Designing a minibinder against an Acinetobacter thioesterase domain-containing protein

The target is a thioesterase domain-containing protein from Acinetobacter, and the sequence used may be just one domain of it.

Target sequence: MSEQYLDPFAQFLGIDITFKSFEKSIAELSIQPQHLNVLGTVHGAVIFAIADASFARACNAGEDLFIGMQTEIRYMGQVKGKRLIATAKLIGGSKKLAHYQVEISDELGSNVAFFTATAFKLEKR

Its site is a stretch of strands and neighboring loops where charged and greasy side chains lie close together. The binder, 91 residues long, meets it with helices 3 and 4.

Starting binder: GEIELTEEEKKAFKLAKALEKAAKEGKAGSKEFREKIKKAFGIPDDEEILDKLSEVATIFKRMMVENPGSKKIKKAYKVAAEMYKDFKENQ

Computed backbone of the complex, before any changes:
């Protein structure tokens, strides 16, 4: 494994990467009051952030650097547990592209959101 | 190679087994069952039961991602997650 990838925004939110590889990653978050919207449910921006963090960690797990070029998220259900869990999985790619899905759930298996992303490999100079 | 269990993972399996046994011996979510769980886990009150079950379910869910074909892990996960739901509904 090359240099450790740092994500200051994920750190600020309390997102922890608990498994990493180019083919898959897991990000976890213990839900706190600052993660909630005015209705007391988990903020959609937080759900996006954990999905993006797991995606970014996976595509940047090796020595090559990738930047996200497209993402989509579908919010599908409410969190019923105390933790968010994002599981990124490589679903395809080419020389320059890596495509991922990310399933966002809680520790109880609730179907919170589904996220897809495409990463583009950056050139050396 | 087979994945070696961490001490935390071993403890999670012991807890899942105790939960399964206790559920078979009594009604899930009953006052008597809650007291059994608190005593067995060293938990001071009902509020912390859900925290402990959340922790255990999270451990198994992570393990299921790493071991998608394991029936043992899937069963243990189901026990912990179902117990969480039962305790929350009867709290």
């Amino acid at each position: 494994m090359s240099e450790q990838y740092l994500d200051p925004f994920a750190q600020f939110l309390g997102i922890d990467i608990t498994f990493k590889s180019f083919e898959k990653s897991i990000a976890e978050l213990s839900i706190q009051p600052q993660h909630l919207n005015v209705l007391g449910t988990v903020h959609g921006a937080v759900i996006f952030a954990i999905a993006d963090a797991s995606f970014a960690r996976a595509c940047n797990a090796g020595e090559d650097l990738f930047i996200g070029m497209q993402t989509e998220i579908r919010y599908m259900g409410q969190v019923k547990g105390k933790r968010l869990i994002a599981t990124a999985k490589l679903i395809g790619g080419s020389k320059k592209l890596a495509h991922y899905q990310v399933e966002i759930s809680d520790e109880l298996g609730s179907n919170v959101a589904f996220f897809t992303a495409t990463a583009f490999k950056l050139e050396k100079r | 190679g087979e994945i070696e269990l961490t001490e935390e993972e071993k403890k999670a399996f012991k807890l899942a087994k105790a939960l399964e046994k206790a559920a078979k011996e009594g009604k899930a979510g009953s006052k008597e069952f809650r007291e059994k769980i608190k005593k067995a886990f060293g938990i001071p009150d009902d509020e912390e039961i859900l925290d402990k079950l959340s922790e255990v379910a999270t451990i198994f869910k992570r393990m299921m991602v790493e071991n998608p074909g394991s029936k043992k892990i899937k069963k243990a996960y189901k026990v912990a997650a179902e117990m969480y739901k039962d305790f929350k509904e009867n709290q």

At the outset, helix 3 runs from the target's K82 and E107, past R83, I85 and E28, to F19, K24 and I26. Helix 4 lies against the target loops carrying K80 and L108. Every swap below is in the binder, and each design is built on the running best and compared with it. All structures are predicted, and the outcomes are computed from their interfaces, not measured.

1. What does L50->A + K85->R do? Result: predicted binding is about the same, and the running best stands. Before and after, binder position 50 only grazes the target's K82, and position 85 only grazes its L108. The binder's Y84 picks up contact with the target's E107, to no evident benefit.

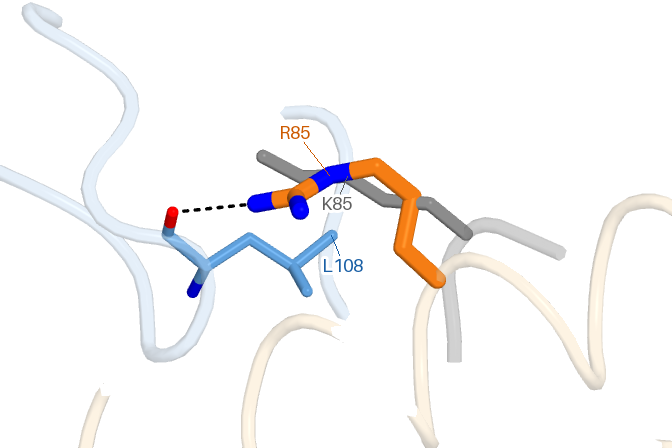
K85->R beside the target's L108, with the old side chain in gray, the new one in orange and the target in blue. Throughout, dashed lines are the polar contacts of just the one model drawn; a bond that most other predictions lack is treated as absent in the text.

2. How does D51->L + E66->K fare? Result: the modelled interaction gets much weaker, with no reliable pose, so neither swap is kept. The binder's D51 forms a salt bridge with the target's K82, which leucine cannot do. Position 66, resting on the target's F19, turns positive near the target's K24. Either change could be responsible.

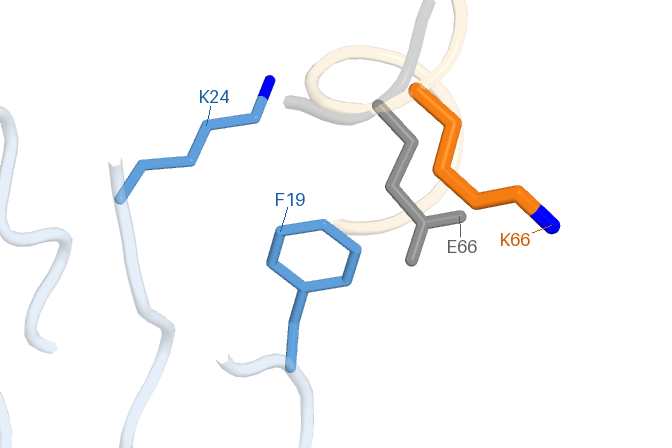
E66->K laid onto the earlier pose, with the target's F19 and K24.

3. What comes of L50->K + D51->G? Result: the pair is predicted to weaken binding sharply and is dropped. The binder can no longer be placed with confidence. Glycine gives up the salt bridge to the target's K82 and tends to loosen helices, while the new lysine brings a like charge toward that same residue.

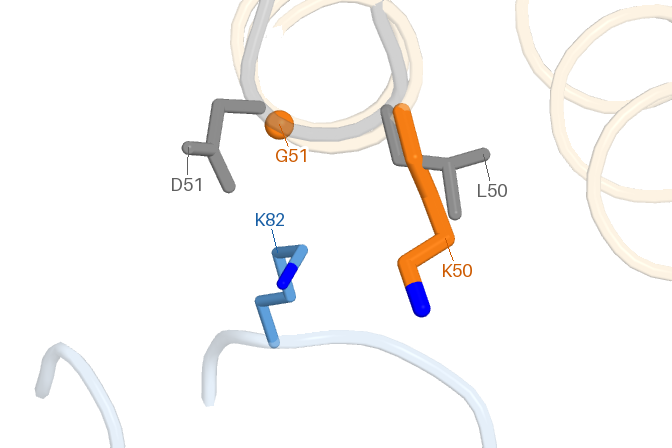
D51->G and L50->K laid onto the earlier pose, with the target's K82.

4. What happens with Y77->S + Y84->S? Result: predicted binding is far weaker, no dependable pose emerges, and the running best stays. The binder's Y77 hydrogen bonds to the target backbone at E107, L108 and G109, and its Y84 leans on L108. Serines are probably too small to cover this loop, though the two losses cannot be separated.

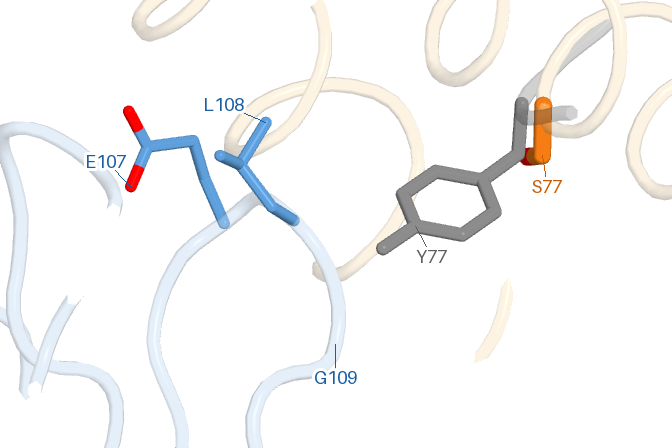
Y77->S laid onto the earlier pose, with the target's E107, L108 and G109.

5. Where does Y84->F + K85->R lead? Result: the modelled interaction hardly changes, and the swaps are set aside. The binder's F84 keeps contact with the target's L108 and adds G81 and K82, while its R85 hydrogen bonds to the L108 backbone. These additions bring no clear gain, but the tyrosine hydroxyl looks dispensable.

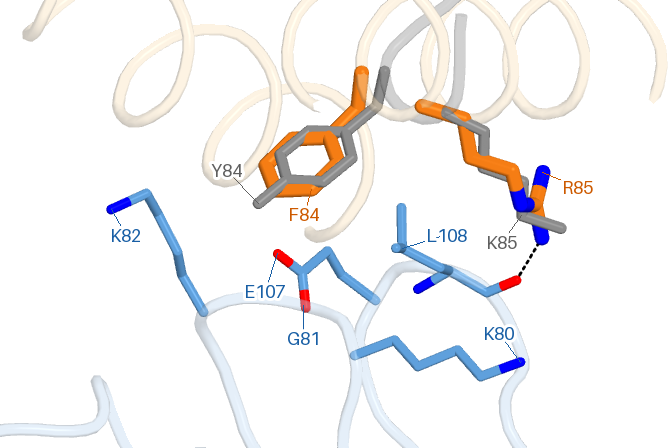
Y84->F and K85->R with the target's K80, G81, K82, E107 and L108.

6. What about Y84->F + K85->H? Result: predicted binding becomes much weaker and the pose uncertain, so the design is discarded. It differs from design 5 only at binder position 85, which points to the histidine. Shorter and mostly uncharged, it may suit the spot less than lysine or arginine. Still, the original lysine's faint contact does not explain so large a drop.

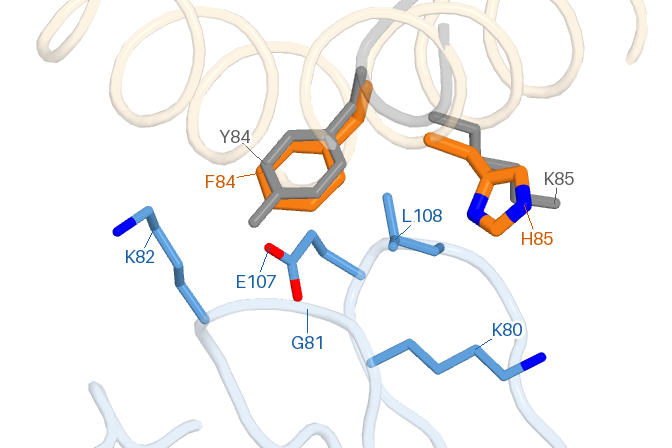
Y84->F and K85->H with the target's K80, G81, K82, E107 and L108.

7. What is the effect of T58->D + Y77->N? Result: these swaps are predicted to weaken binding greatly and are not kept. No trustworthy pose remains. The binder's T58 packs against and hydrogen bonds to the target's R83. Aspartate might pair with that arginine, but it also approaches the target's acidic E28. Asparagine, meanwhile, removes the ring beside the target's E107 loop.

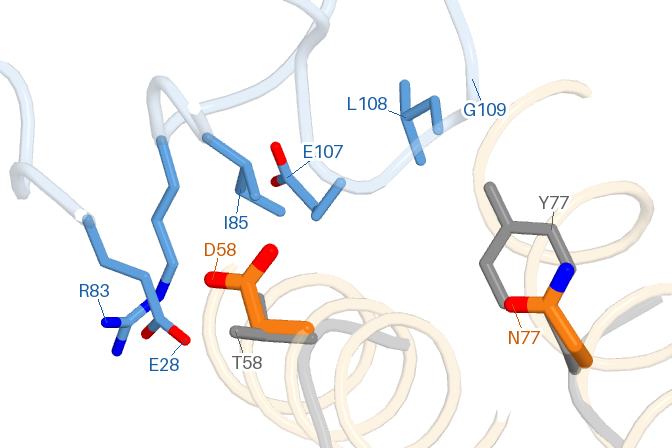
Y77->N and T58->D laid onto the earlier pose, with the target's E28, R83, I85, E107, L108 and G109.

8. How does K61->F + K85->R turn out? Result: predicted binding is stronger, and this becomes the running best. The binder's K61 lies against the target's I85 and E107, whereas F61 lies against I85 and S105. A nonpolar ring plausibly suits the isoleucine better than a charged chain does. The binder's R85 still just brushes the target's L108, and its L50 now packs on the target's K82. Designs 1 and 5 gain nothing with R85, so F61 is the likelier cause, though it is not tested alone.

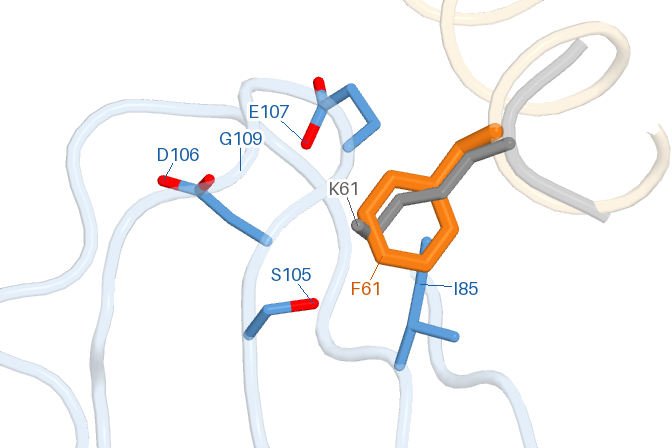
K61->F with the target's I85, S105, D106, E107 and G109.

9. What does I73->V do? Result: predicted binding is essentially unchanged, and I73 stays. Neither side chain at this helix 4 position keeps steady contact with the target, so trimming one carbon probably goes unnoticed at the interface.

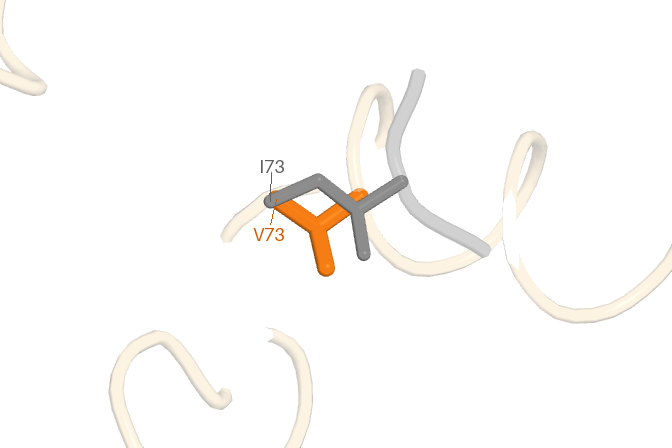
I73->V, with no target residue near enough to draw.

10. What follows from E66->L? Result: the modelled interaction gets stronger, and L66 joins the running best. In the design it replaces, the binder's E66 only skims the target's F19, K24 and I26. Leucine settles onto F19 and I26, although the binder's L50 loses its packing on the target's K82. This lone swap earns the credit, probably because it covers a greasy patch that a carboxylate matches poorly.

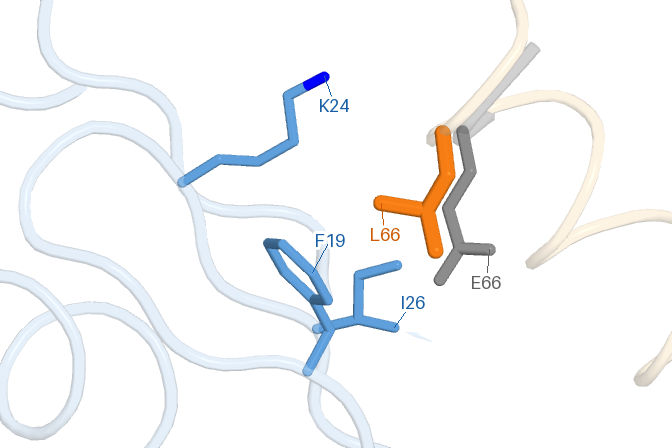
E66->L with the target's F19, K24 and I26.

11. How does S54->T + T58->S fare? Result: predicted binding is far weaker, with no credible placement, and both swaps are dropped. The binder's S54 fits against the target's K82 and E107 and hydrogen bonds to the latter, so an added methyl may crowd it. Serine at binder position 58 removes a methyl from a residue packed on the target's R83. Chemically mild swaps can evidently have large modelled effects.

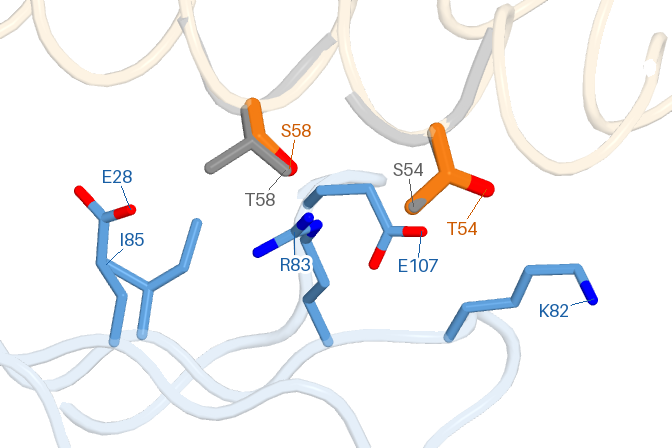
T58->S and S54->T laid onto the earlier pose, with the target's E28, K82, R83, I85 and E107.

12. What comes of D86->A? Result: the modelled interaction stays about level, and the running best keeps D86. This helix 4 position has no lasting target contact as either residue, so its charge seems to matter little here.

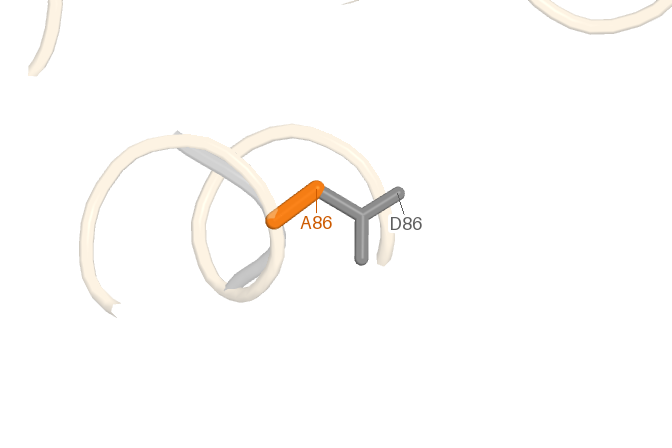
D86->A, with no target residue within drawing range.

13. What happens with D51->K + F61->Y? Result: the pair is predicted to weaken binding severely, leaves the pose unresolved, and is discarded. Lysine turns the salt bridge with the target's K82 into a meeting of like charges. Tyrosine adds a polar hydroxyl where the binder's F61 rests on the target's I85 and S105. The charge reversal is a natural suspect, but the hydroxyl may contribute.

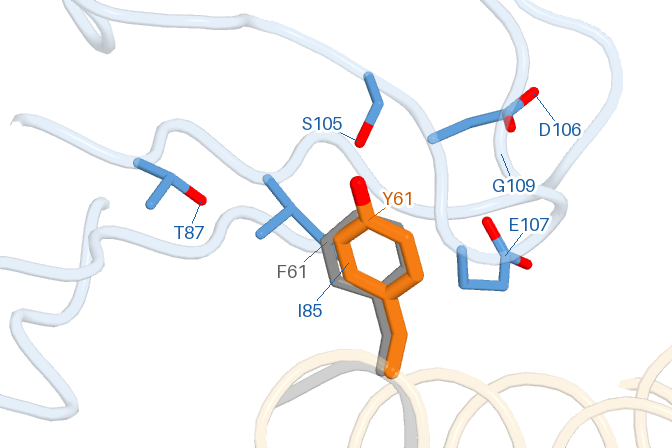
F61->Y laid onto the earlier pose, with the target's I85, T87, S105, D106, E107 and G109.

14. Where does L19->A + Y77->H lead? Result: predicted binding is stronger, and both swaps enter the running best. The binder's H77 keeps the hydrogen bond to the target's E107 backbone and the packing on L108, but gives up tyrosine's bonds to the L108 and G109 backbone. The binder's L50 and A81 gain packing on the target's K82 and L108, respectively. Perhaps the smaller ring lets the helices seat better. Binder position 19, in helix 1, has no steady target contact, yet an indirect role cannot be excluded.

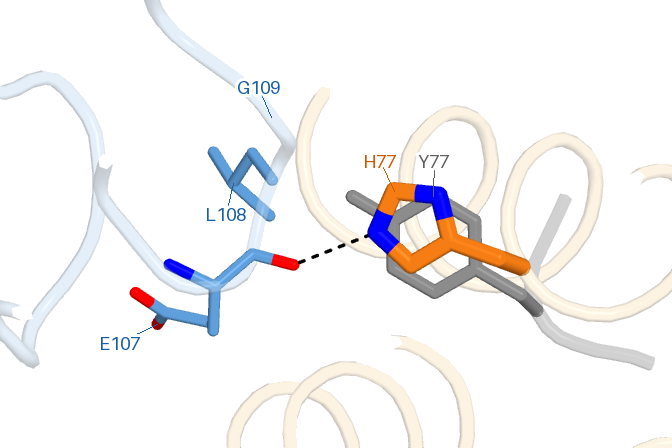
Y77->H with the target's E107, L108 and G109.

15. What is the effect of V65->D + H77->Q? Result: the modelled interaction gets much weaker, and the running best holds. The binder's D65 gains a salt bridge to the target's K24 and still touches I26, but loses valine's backbone hydrogen bond to K24 and its packing on T87. Its Q77 still bonds to the target's E107 backbone but leaves L108. The binder's L66 also comes off the target's I26, and its R85 off L108. The new salt bridge apparently cannot repay these losses.

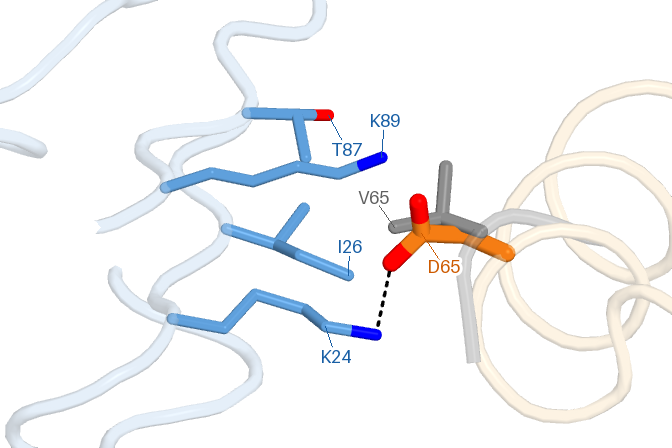
V65->D with the target's K24, I26, T87 and K89.

16. What about A57->K + L66->V? Result: predicted binding is far weaker, with no convincing pose, so neither swap is carried forward. The binder's A57 sits against the target's E107, where lysine may be too bulky despite its complementary charge. Valine is shorter than leucine and less suited to a helix, so it may fall short of the target's F19 and I26.

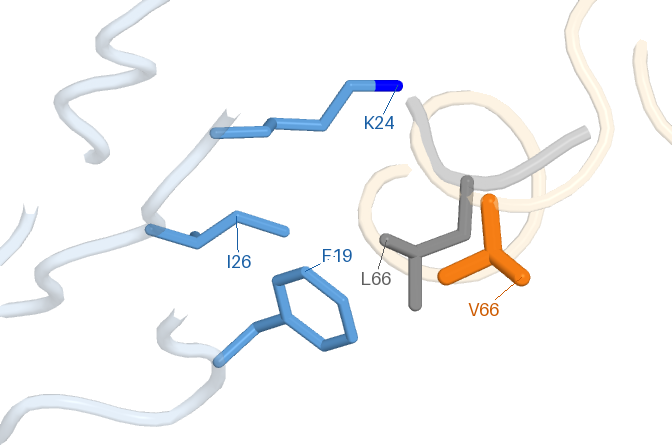
L66->V laid onto the earlier pose, with the target's F19, K24 and I26.

17. What does T58->Y do? Result: the swap is predicted to weaken binding, and T58 stays. Threonine packs on the target's R83, while tyrosine also reaches E28 and I85 and hydrogen bonds to T18. However, the binder's R62 trades its salt bridge with the target's E28 for a bond to the T18 backbone. The binder's L50 and R85 also lose their packing on the target's K82 and L108. The large ring seems to disturb more than it adds.

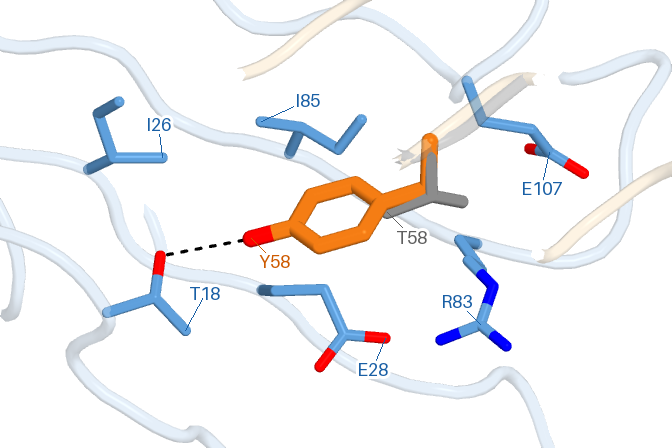
T58->Y with the target's T18, I26, E28, R83, I85 and E107.

The overall best is design 14, which carries L19->A + K61->F + E66->L + Y77->H + K85->R. Its predicted binding is far stronger than the starting binder's, and its interface is modelled with confidence.

Final binder: GEIELTEEEKKAFKLAKAAEKAAKEGKAGSKEFREKIKKAFGIPDDEEILDKLSEVATIFFRMMVLNPGSKKIKKAHKVAAEMYRDFKENQ

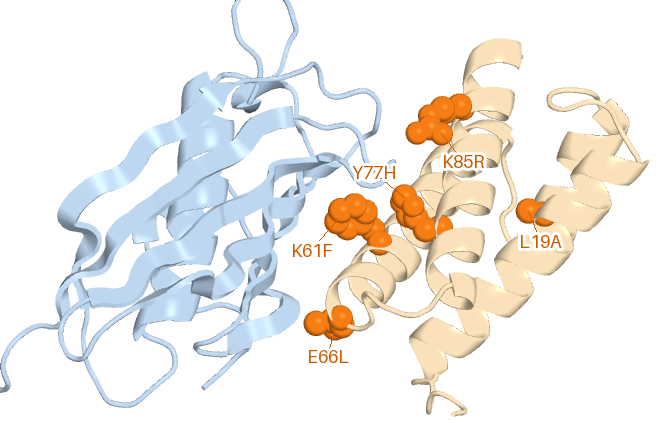
The final complex, with the target in pale blue, the binder in pale orange and the side chains that differ from the start as orange spheres.

On helix 3, the predictions favor nonpolar side chains over the target's greasy strand residues: binder F61 on I85, V65 on I26 and T87, and L66 on F19 and I26. Of these, only L66 is supported by a lone swap. They also favor keeping the salt bridges from binder D51 to target K82 and from binder R62 to target E28. Between these, the binder's compact S54, A57 and T58 fit against the target's K82, E107 and R83.

On helix 4, the predictions favor a ring at position 77, with histidine in the best design, bonded to the target's E107 backbone and covering L108. Around that leucine, they support keeping the binder's small A81, an aromatic residue at 84, and arginine or lysine at 85. The binder's K88 holds the target's K80 backbone and is never varied.

The modelled results argue against bulk at binder position 58 and histidine at 85. More tentatively, because the swaps come in pairs, they argue against losing the acid at 51, enlarging 54 or 57, charging 65, putting lysine or valine at 66, and removing the rings at 77 and 84.